A methionine on a helix of the target lies at the centre of this binding site, its long, flexible side chain offering a nonpolar surface for a partner to enclose. The target is HPr, the phosphocarrier protein of the phosphotransferase system, from Bacillota, and the binder is a helical miniprotein of 67 residues. All structures and binding outcomes described here come from computational prediction, and none has been measured.

Target sequence: MVAKKVMLNNREGLHVRPAGLFSNEMQKFLSDVWVCHKEAAVSGKSIMNLIAAGIQCGDEVEIRCSGPDEEEALSRAVELIESGLGEAGGGRV

Starting binder: SSLFDQAIEATRRGEFERAADLFIEHLKYDQSPRKIARILRLFVERASDDQAPVARRLDRAVFEVAQ

Modelled complex:
């Protein structure tokens, strides 16, 4: 298992569009992907649970990956979040 | 009352199949991210693990909106 903390910078949080992009990309990996926020952990492959987690702009989450491609999954997950998940406000720099 | 309000009420009553039907119908007319987040949070709060088939229906419906 590998893990890394990352801040979500999307102005409207992890809403339908960024959650959809994240979950779709994470489904390409064999590893389990967990998004940990406060004391809850949700599957990073479930758009419904990502939205329901209520992750807001400025929230720090911990991404945990476990499986045969866990390092690749973690690297991609962090890259997606830091790049703004397809949104200009979160994708700056 | 609106389809959204009916879906919220059905979820509160534990009528999860009906709630899913109402939510999916609501999505044909209103795809507000805030309303989607509101009902999904309520569903996750109220539903137990035996509602996995309903949860999969909701997951698929929201995924299609996100495309």
């Amino acid at each position: 298992m590998v893990a890394k903390k990352v801040m979500l910078n999307n102005r409207e949080g992890l809403h339908v569009r960024p959650a959809g992009l994240f979950s779709n990309e994470m489904q390409k990996f064999l590893s389990d992907v967990w998004v940990c926020h406060k004391e809850a952990a949700v599957s990073g492959k479930s758009i419904m649970n990502l939205i329901a987690a209520g992750i807001q702009c400025g929230d720090e989450v911990e991404i945990r990956c476990s499986g045969p491609d866990e390092e690749e999954a973690l690297s991609r997950a962090v890259e997606l979040i830091e790049s703004g998940l397809g949104e200009a406000g979160g994708g700056r720099v | 009352s609106s389809l959204f309000d009916q879906a919220i009420e059905a979820t509160r009553r534990g009528e999860f199949e009906r709630a899913a039907d109402l939510f999916i119908e609501h999505l044909k007319y209103d795809q507000s991210p805030r309303k989607i987040a509101r009902i999904l949070r309520l569903f996750v709060e109220r539903a137990s693990d035996d509602q996995a088939p309903v949860a999969r229906r909701l997951d698929r419906a929201v995924f299609e909106v996100a495309q």

On the target, Met48 belongs to a helical patch with Ile47, Asn49, Ile51 and Ala52, preceded by Ser46 in a loop. Val16, Gly20 and Asn24 form a second helical patch. The binder faces them with its third and fourth helices. From helix 3, Ile36 meets target Val16, Leu40 and Phe43 meet Met48, and Arg41 and Val44 meet Ala52. From helix 4, Leu58 rests on target Met48, Val62 on Ile47, Phe63 on Asn24 and Ala66 on Val16, while Asp59 supplies hydrogen bonds.

Each step makes one or more substitutions in the binder and compares the result with the current lead, the best design up to that point. The starting binder is the first lead.

The first step is A55L, in helix 4, where the alanine only grazes target Met48. The A55L variant is predicted to be a weaker binder than the current lead. It cannot be placed on the target with confidence, so its contacts are unknown. One possibility is that leucine is too long for the space beside Met48. Ala55 stays.

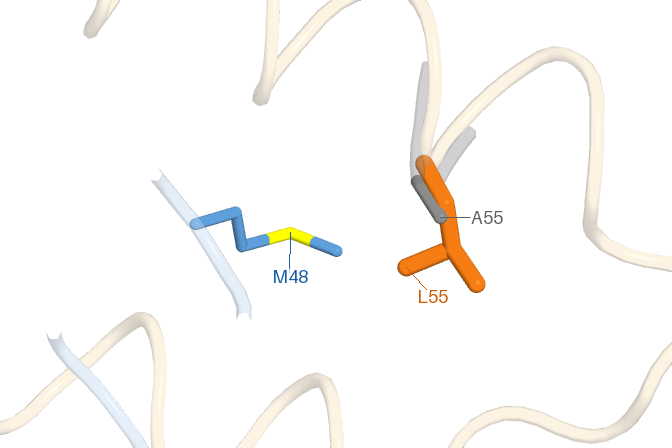
The A55L substitution beside target Met48, with the old side chain in gray, the new one in orange and the target in blue. These views use one predicted model apiece and draw its polar contacts as dashes; the text goes by what most predictions agree on, which may be fewer bonds.

The second step is L40I/D59G/A66E. Binder Leu40 lies against target Met48 and Ile51, and Ala66 against Val16. Binder Asp59 touches Met48 and forms hydrogen bonds with Ser46 and the backbone of Ile47 and Met48. As a variant of the current lead, L40I/D59G/A66E is computed to bind more weakly, and it is set aside. No reliable complex emerges. Glycine has no side chain to make the aspartate's hydrogen bonds, which is a plausible cause, but the three effects cannot be separated.

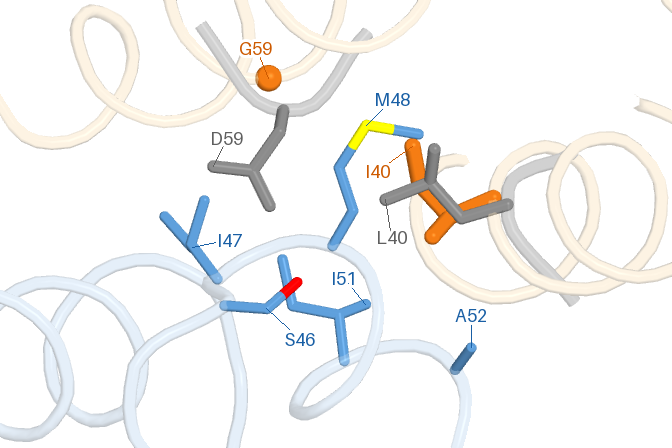
D59G and L40I, shown with target Ser46, Ile47, Met48, Ile51 and Ala52.

The third step, D59L, changes only the aspartate that bonds to target Ser46 and the adjoining backbone. Predicted affinity declines from that of the current lead, and the binding geometry becomes uncertain. Leucine resembles aspartate in shape, but its side chain cannot accept a hydrogen bond, so it would probably cover those polar groups without satisfying them. The lead is unchanged.

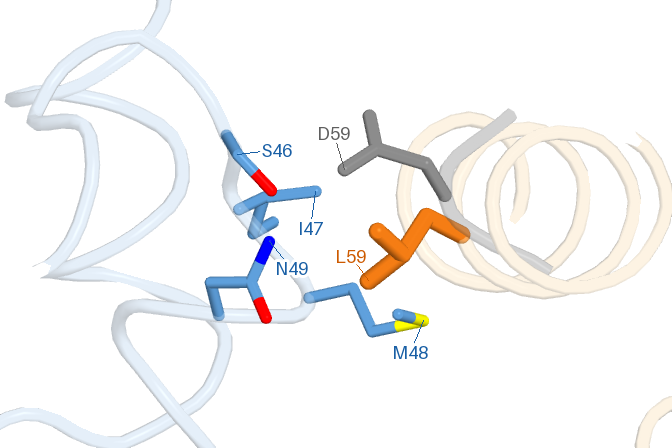
The D59L variant laid onto the earlier design's pose, near target Ser46, Ile47, Met48 and Asn49.

In the fourth step the binder is changed by L40A, which shortens the helix 3 side chain that touches target Met48 and Ile51. What follows for predicted binding is a large enhancement. Ala40 still reaches both residues. Elsewhere, binder Val62 gains contact with Met48 and Phe63 with Gly20, although Asp59 loses its hydrogen bond to the Ile47 backbone. These shifts suggest that leucine crowds the interface and that alanine, which also suits a helix well, lets the binder settle more comfortably. The L40A variant becomes the current lead.

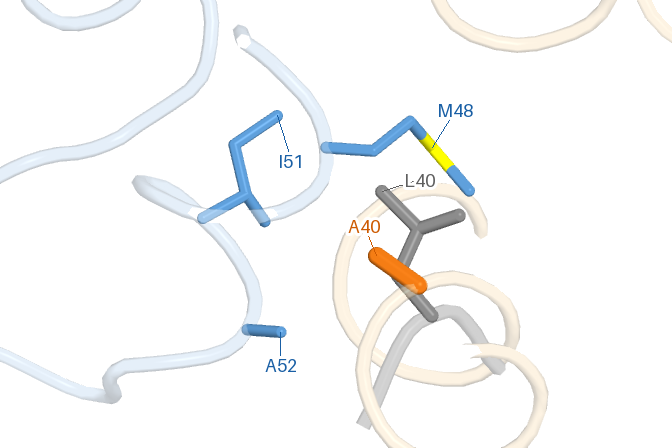
L40A, shown with target Met48, Ile51 and Ala52.

The fifth step is D59M. In the new lead, Asp59 sits against target Ser46, Ile47 and Met48, with hydrogen bonds to Ser46 and the Met48 backbone. D59M leaves the design a far weaker binder in the prediction, with no dependable placement on the target. Methionine is flexible enough to fit many spaces, but flexibility apparently cannot replace the polar bonds of a carboxylate. Asp59 is kept.

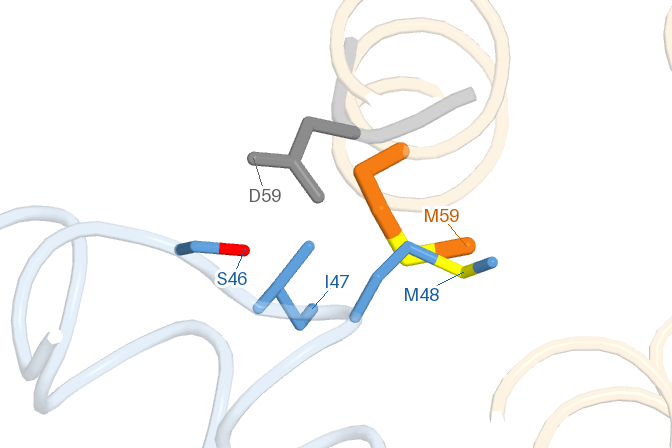
The D59M variant superimposed on the earlier design's pose, with target Ser46, Ile47 and Met48.

The sixth step, D59Y, puts an aromatic ring in place of the same aspartate beside target Ser46. The substitution greatly weakens computed affinity for the target and is dropped. The variant's contacts cannot be assigned with confidence. Tyrosine can form hydrogen bonds, but its hydroxyl lies at the far end of a bulky ring and probably overshoots the groups that aspartate reaches.

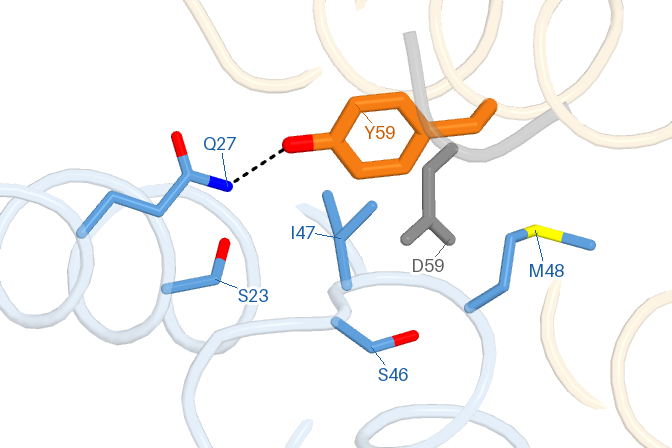
D59Y, shown with target Ser23, Gln27, Ser46, Ile47 and Met48.

The seventh step, D59T, tries a short polar side chain where aspartate bonds to target Ser46 and the Met48 backbone. The D59T variant is modelled as a much weaker binder than the current lead. Thr59 touches Met48 but makes neither hydrogen bond, and a new contact between binder Phe63 and target Ile47 does not compensate. Threonine is uncharged and seems too short to span the gap, so the lead stands.

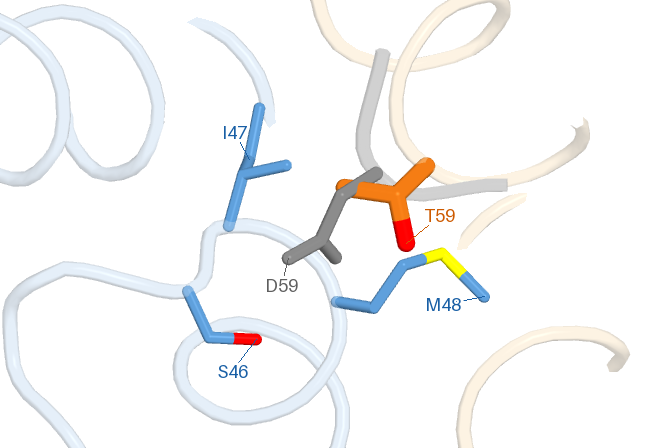
D59T beside target Ser46, Ile47 and Met48.

The eighth step is I36M, in helix 3, where isoleucine rests on target Val16. As a variant of the current lead, I36M is expected to bind far more weakly. Met36 still touches Val16, so the contacts alone do not explain the loss. The branched, more rigid isoleucine may fit better, or give up less freedom on binding. Ile36 is retained.

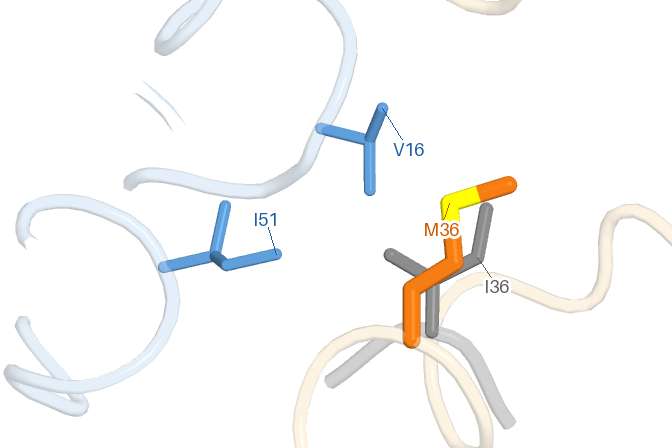
I36M, shown with target Val16 and Ile51.

The ninth step, R41E, reverses the charge of a helix 3 residue that touches target Ala52. Predicted affinity shows essentially no departure from that of the current lead. Glu41 touches Ala52 as well. The contact probably relies on the nonpolar stem that both side chains have, with the charged tip mattering little. The lead keeps Arg41.

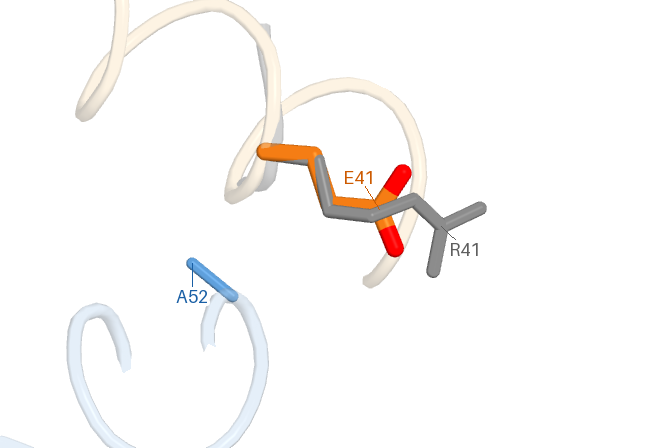
R41E beside target Ala52.

In the tenth step the binder is changed by D59N, which turns the carboxylate bonded to target Ser46 and the Met48 backbone into an amide of nearly the same size. What follows for computed binding is severe impairment, and the variant is not kept. Yet Asn59 makes both hydrogen bonds and still touches Ile47 and Met48, so the contacts do not account for the result. Charge is a likely explanation. Target Ile47 and Met48 begin a helix, where exposed backbone NH groups and a partial positive charge favor an anion. A neutral amide can take up the same geometry while interacting less strongly.

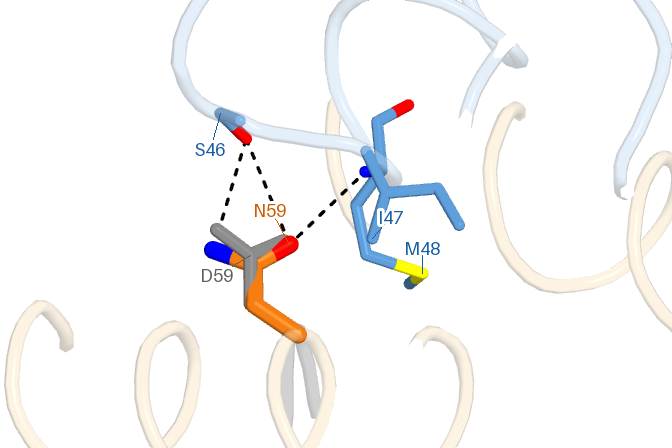
D59N, shown with target Ser46, Ile47 and Met48.

The eleventh step is P33H/D59V. Binder Pro33, in helix 3, makes only glancing contact with target Val16, while Asp59 holds Ser46 and the Met48 backbone. The pair leaves the design a much weaker predicted binder, without a trustworthy bound arrangement, and is discarded. Loss of the carboxylate could be sufficient, judging from the single substitutions at position 59, so little can be concluded about His33.

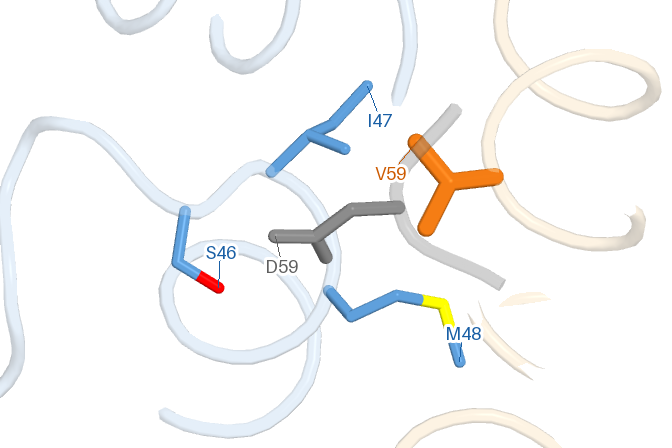
D59V beside target Ser46, Ile47 and Met48.

The twelfth step, I36K/D59N/F63L, alters the isoleucine on target Val16, the aspartate at Ser46 and the phenylalanine that covers Gly20 and Asn24. The combination sharply weakens modelled affinity for the target, and the lead stays as it is. No clear binding mode is found. D59N is already costly alone. A charged lysine beside nonpolar Val16 and a smaller side chain at position 63 may add to the cost, but neither is tested separately.

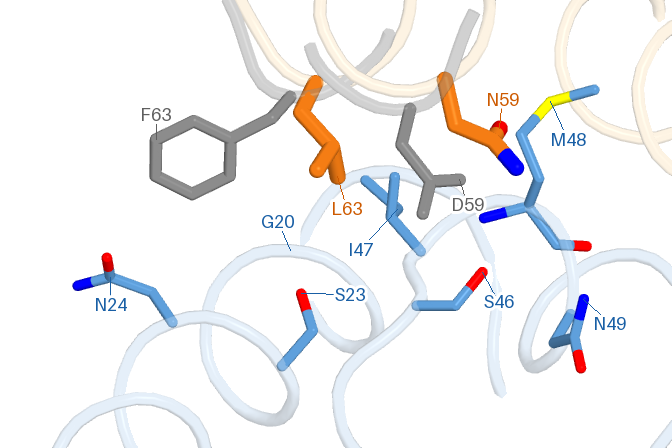
D59N and F63L laid onto the earlier design's pose, with target residues including Gly20, Asn24, Ser46, Ile47 and Met48.

The thirteenth step is V62L/A66T, both in helix 4. Binder Val62 touches target Ile47 and Met48, and Ala66 touches Val16. The V62L/A66T variant is predicted to be a stronger binder than the current lead. Leu62 keeps the valine's partners, while Thr66 reaches Gly20 as well as Val16. Binder Pro33 now rests on Val16, and Asp59 regains its hydrogen bond to the Ile47 backbone, though it no longer packs against that residue. Binder Phe63 loses contact with Gly20. The slightly larger side chains may fill the interface better, but neither can be credited alone. Both are carried forward.

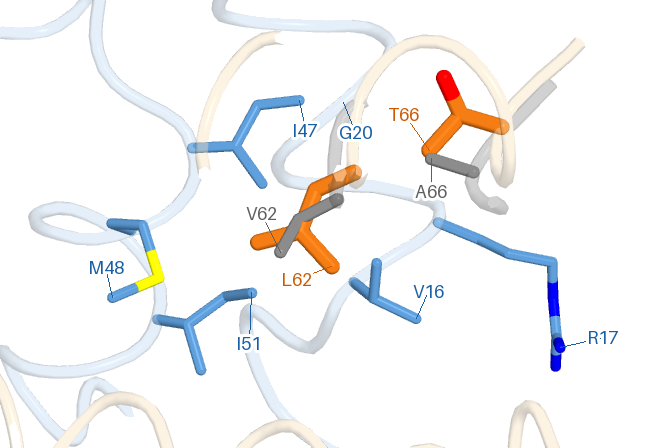
V62L and A66T, shown with target Val16, Arg17, Gly20, Ile47, Met48 and Ile51.

The fourteenth step is I39F, at a helix 3 position where isoleucine has no consistent contact with the target. As a variant of the current lead, I39F is computed to bind more strongly. Phe39 reaches target Met48, joining binder Phe43 and Leu58 around it. Aromatic rings pack favorably against the polarizable sulfur and methyl group of methionine, and the longer side chain probably covers surface that isoleucine leaves open. This variant becomes the lead.

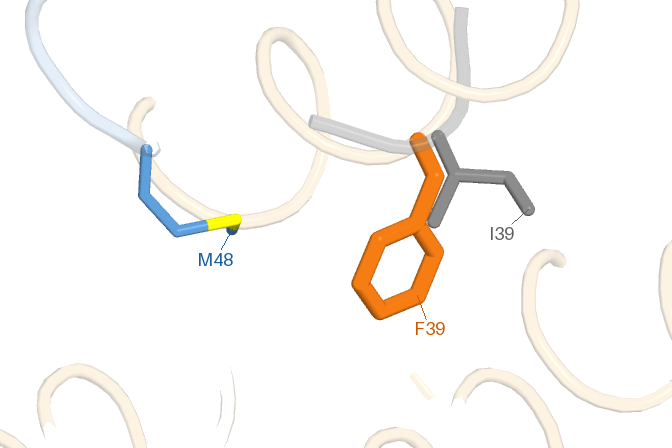
I39F beside target Met48.

The fifteenth step is F39E/F63Y. Binder Phe39 lies on target Met48, and in this lead Phe63 lies on Asn24 and Ile47. Predicted affinity falls steeply from that of the current lead. Glu39 scarcely reaches Met48, and Tyr63 keeps Ile47 but loses Asn24. Placing a charge by the nonpolar cluster is probably unfavorable, and the added hydroxyl may displace the ring at position 63, though their shares of the loss are unknown. Both phenylalanines stay.

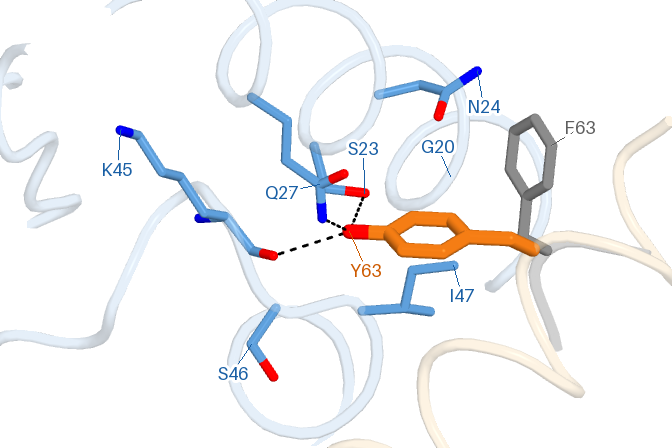
F63Y, shown with target residues including Gly20, Ser23, Asn24 and Ile47.

In the sixteenth step the binder is changed by L42A/A55V/T66A. Leu42, in helix 3, makes no lasting contact with the target, Ala55 only brushes target Met48, and Thr66 now touches just Val16. What follows for predicted binding is enhancement. Val55 packs against Met48, Ala66 keeps Val16, and Ala42 remains out of steady contact. Binder Ala40 also gains target Ala52, and Val65 gains Val16. Valine may fill a gap too small for the leucine tried earlier at position 55, but the surrounding sequence differs and no substitution is isolated here. All three are kept.

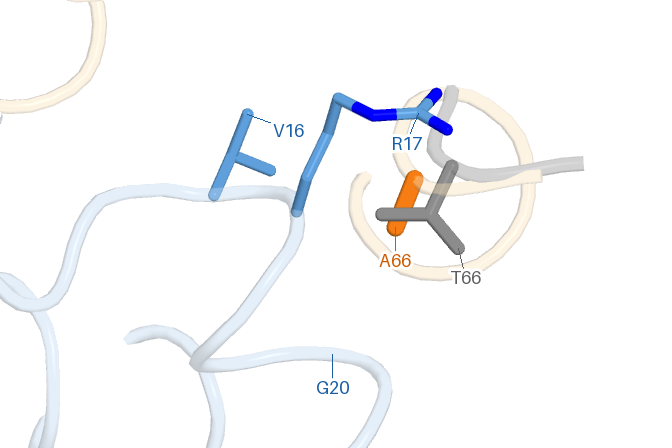
T66A, shown with target Val16, Arg17 and Gly20.

This lead is the best design of the series. It differs from the start by I39F/L40A/L42A/A55V/V62L, position 66 having returned to alanine. It is predicted to bind far more strongly than the starting binder, and its interface is modelled with confidence.

Final binder: SSLFDQAIEATRRGEFERAADLFIEHLKYDQSPRKIARFARAFVERASDDQAPVVRRLDRALFEVAQ

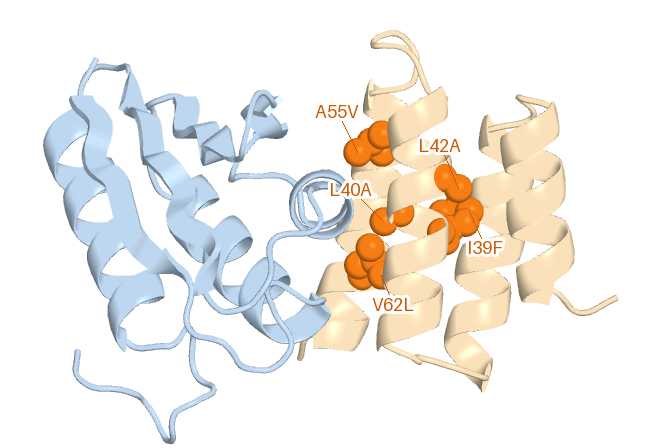
The whole final complex, with the target in pale blue, the binder in pale orange and the side chains that differ from the start as orange spheres.

Against this target, the predictions favor a close nonpolar enclosure for Met48 with a negatively charged anchor beside it. Binder Phe39, Ala40, Phe43, Val44, Val55, Leu58 and Leu62 form the enclosure. Size matters in both directions, since position 39 does better with an aromatic ring and position 40 with a small alanine. The anchor is binder Asp59, bonded to target Ser46 and the backbone of Ile47 and Met48. Around this core, binder Ile36, Val65 and Ala66 cover target Val16, and Phe63 spans Asn24 and Ile47, while position 41 accepts either arginine or glutamate.

The predictions argue against leucine at binder positions 40 and 55 and methionine at 36. Charged side chains at 36, 39 and 66 also look unpromising, although they appear only in combinations. Above all, the predictions favor keeping aspartate at position 59, where every replacement tried, even asparagine, gives a weaker computed binder.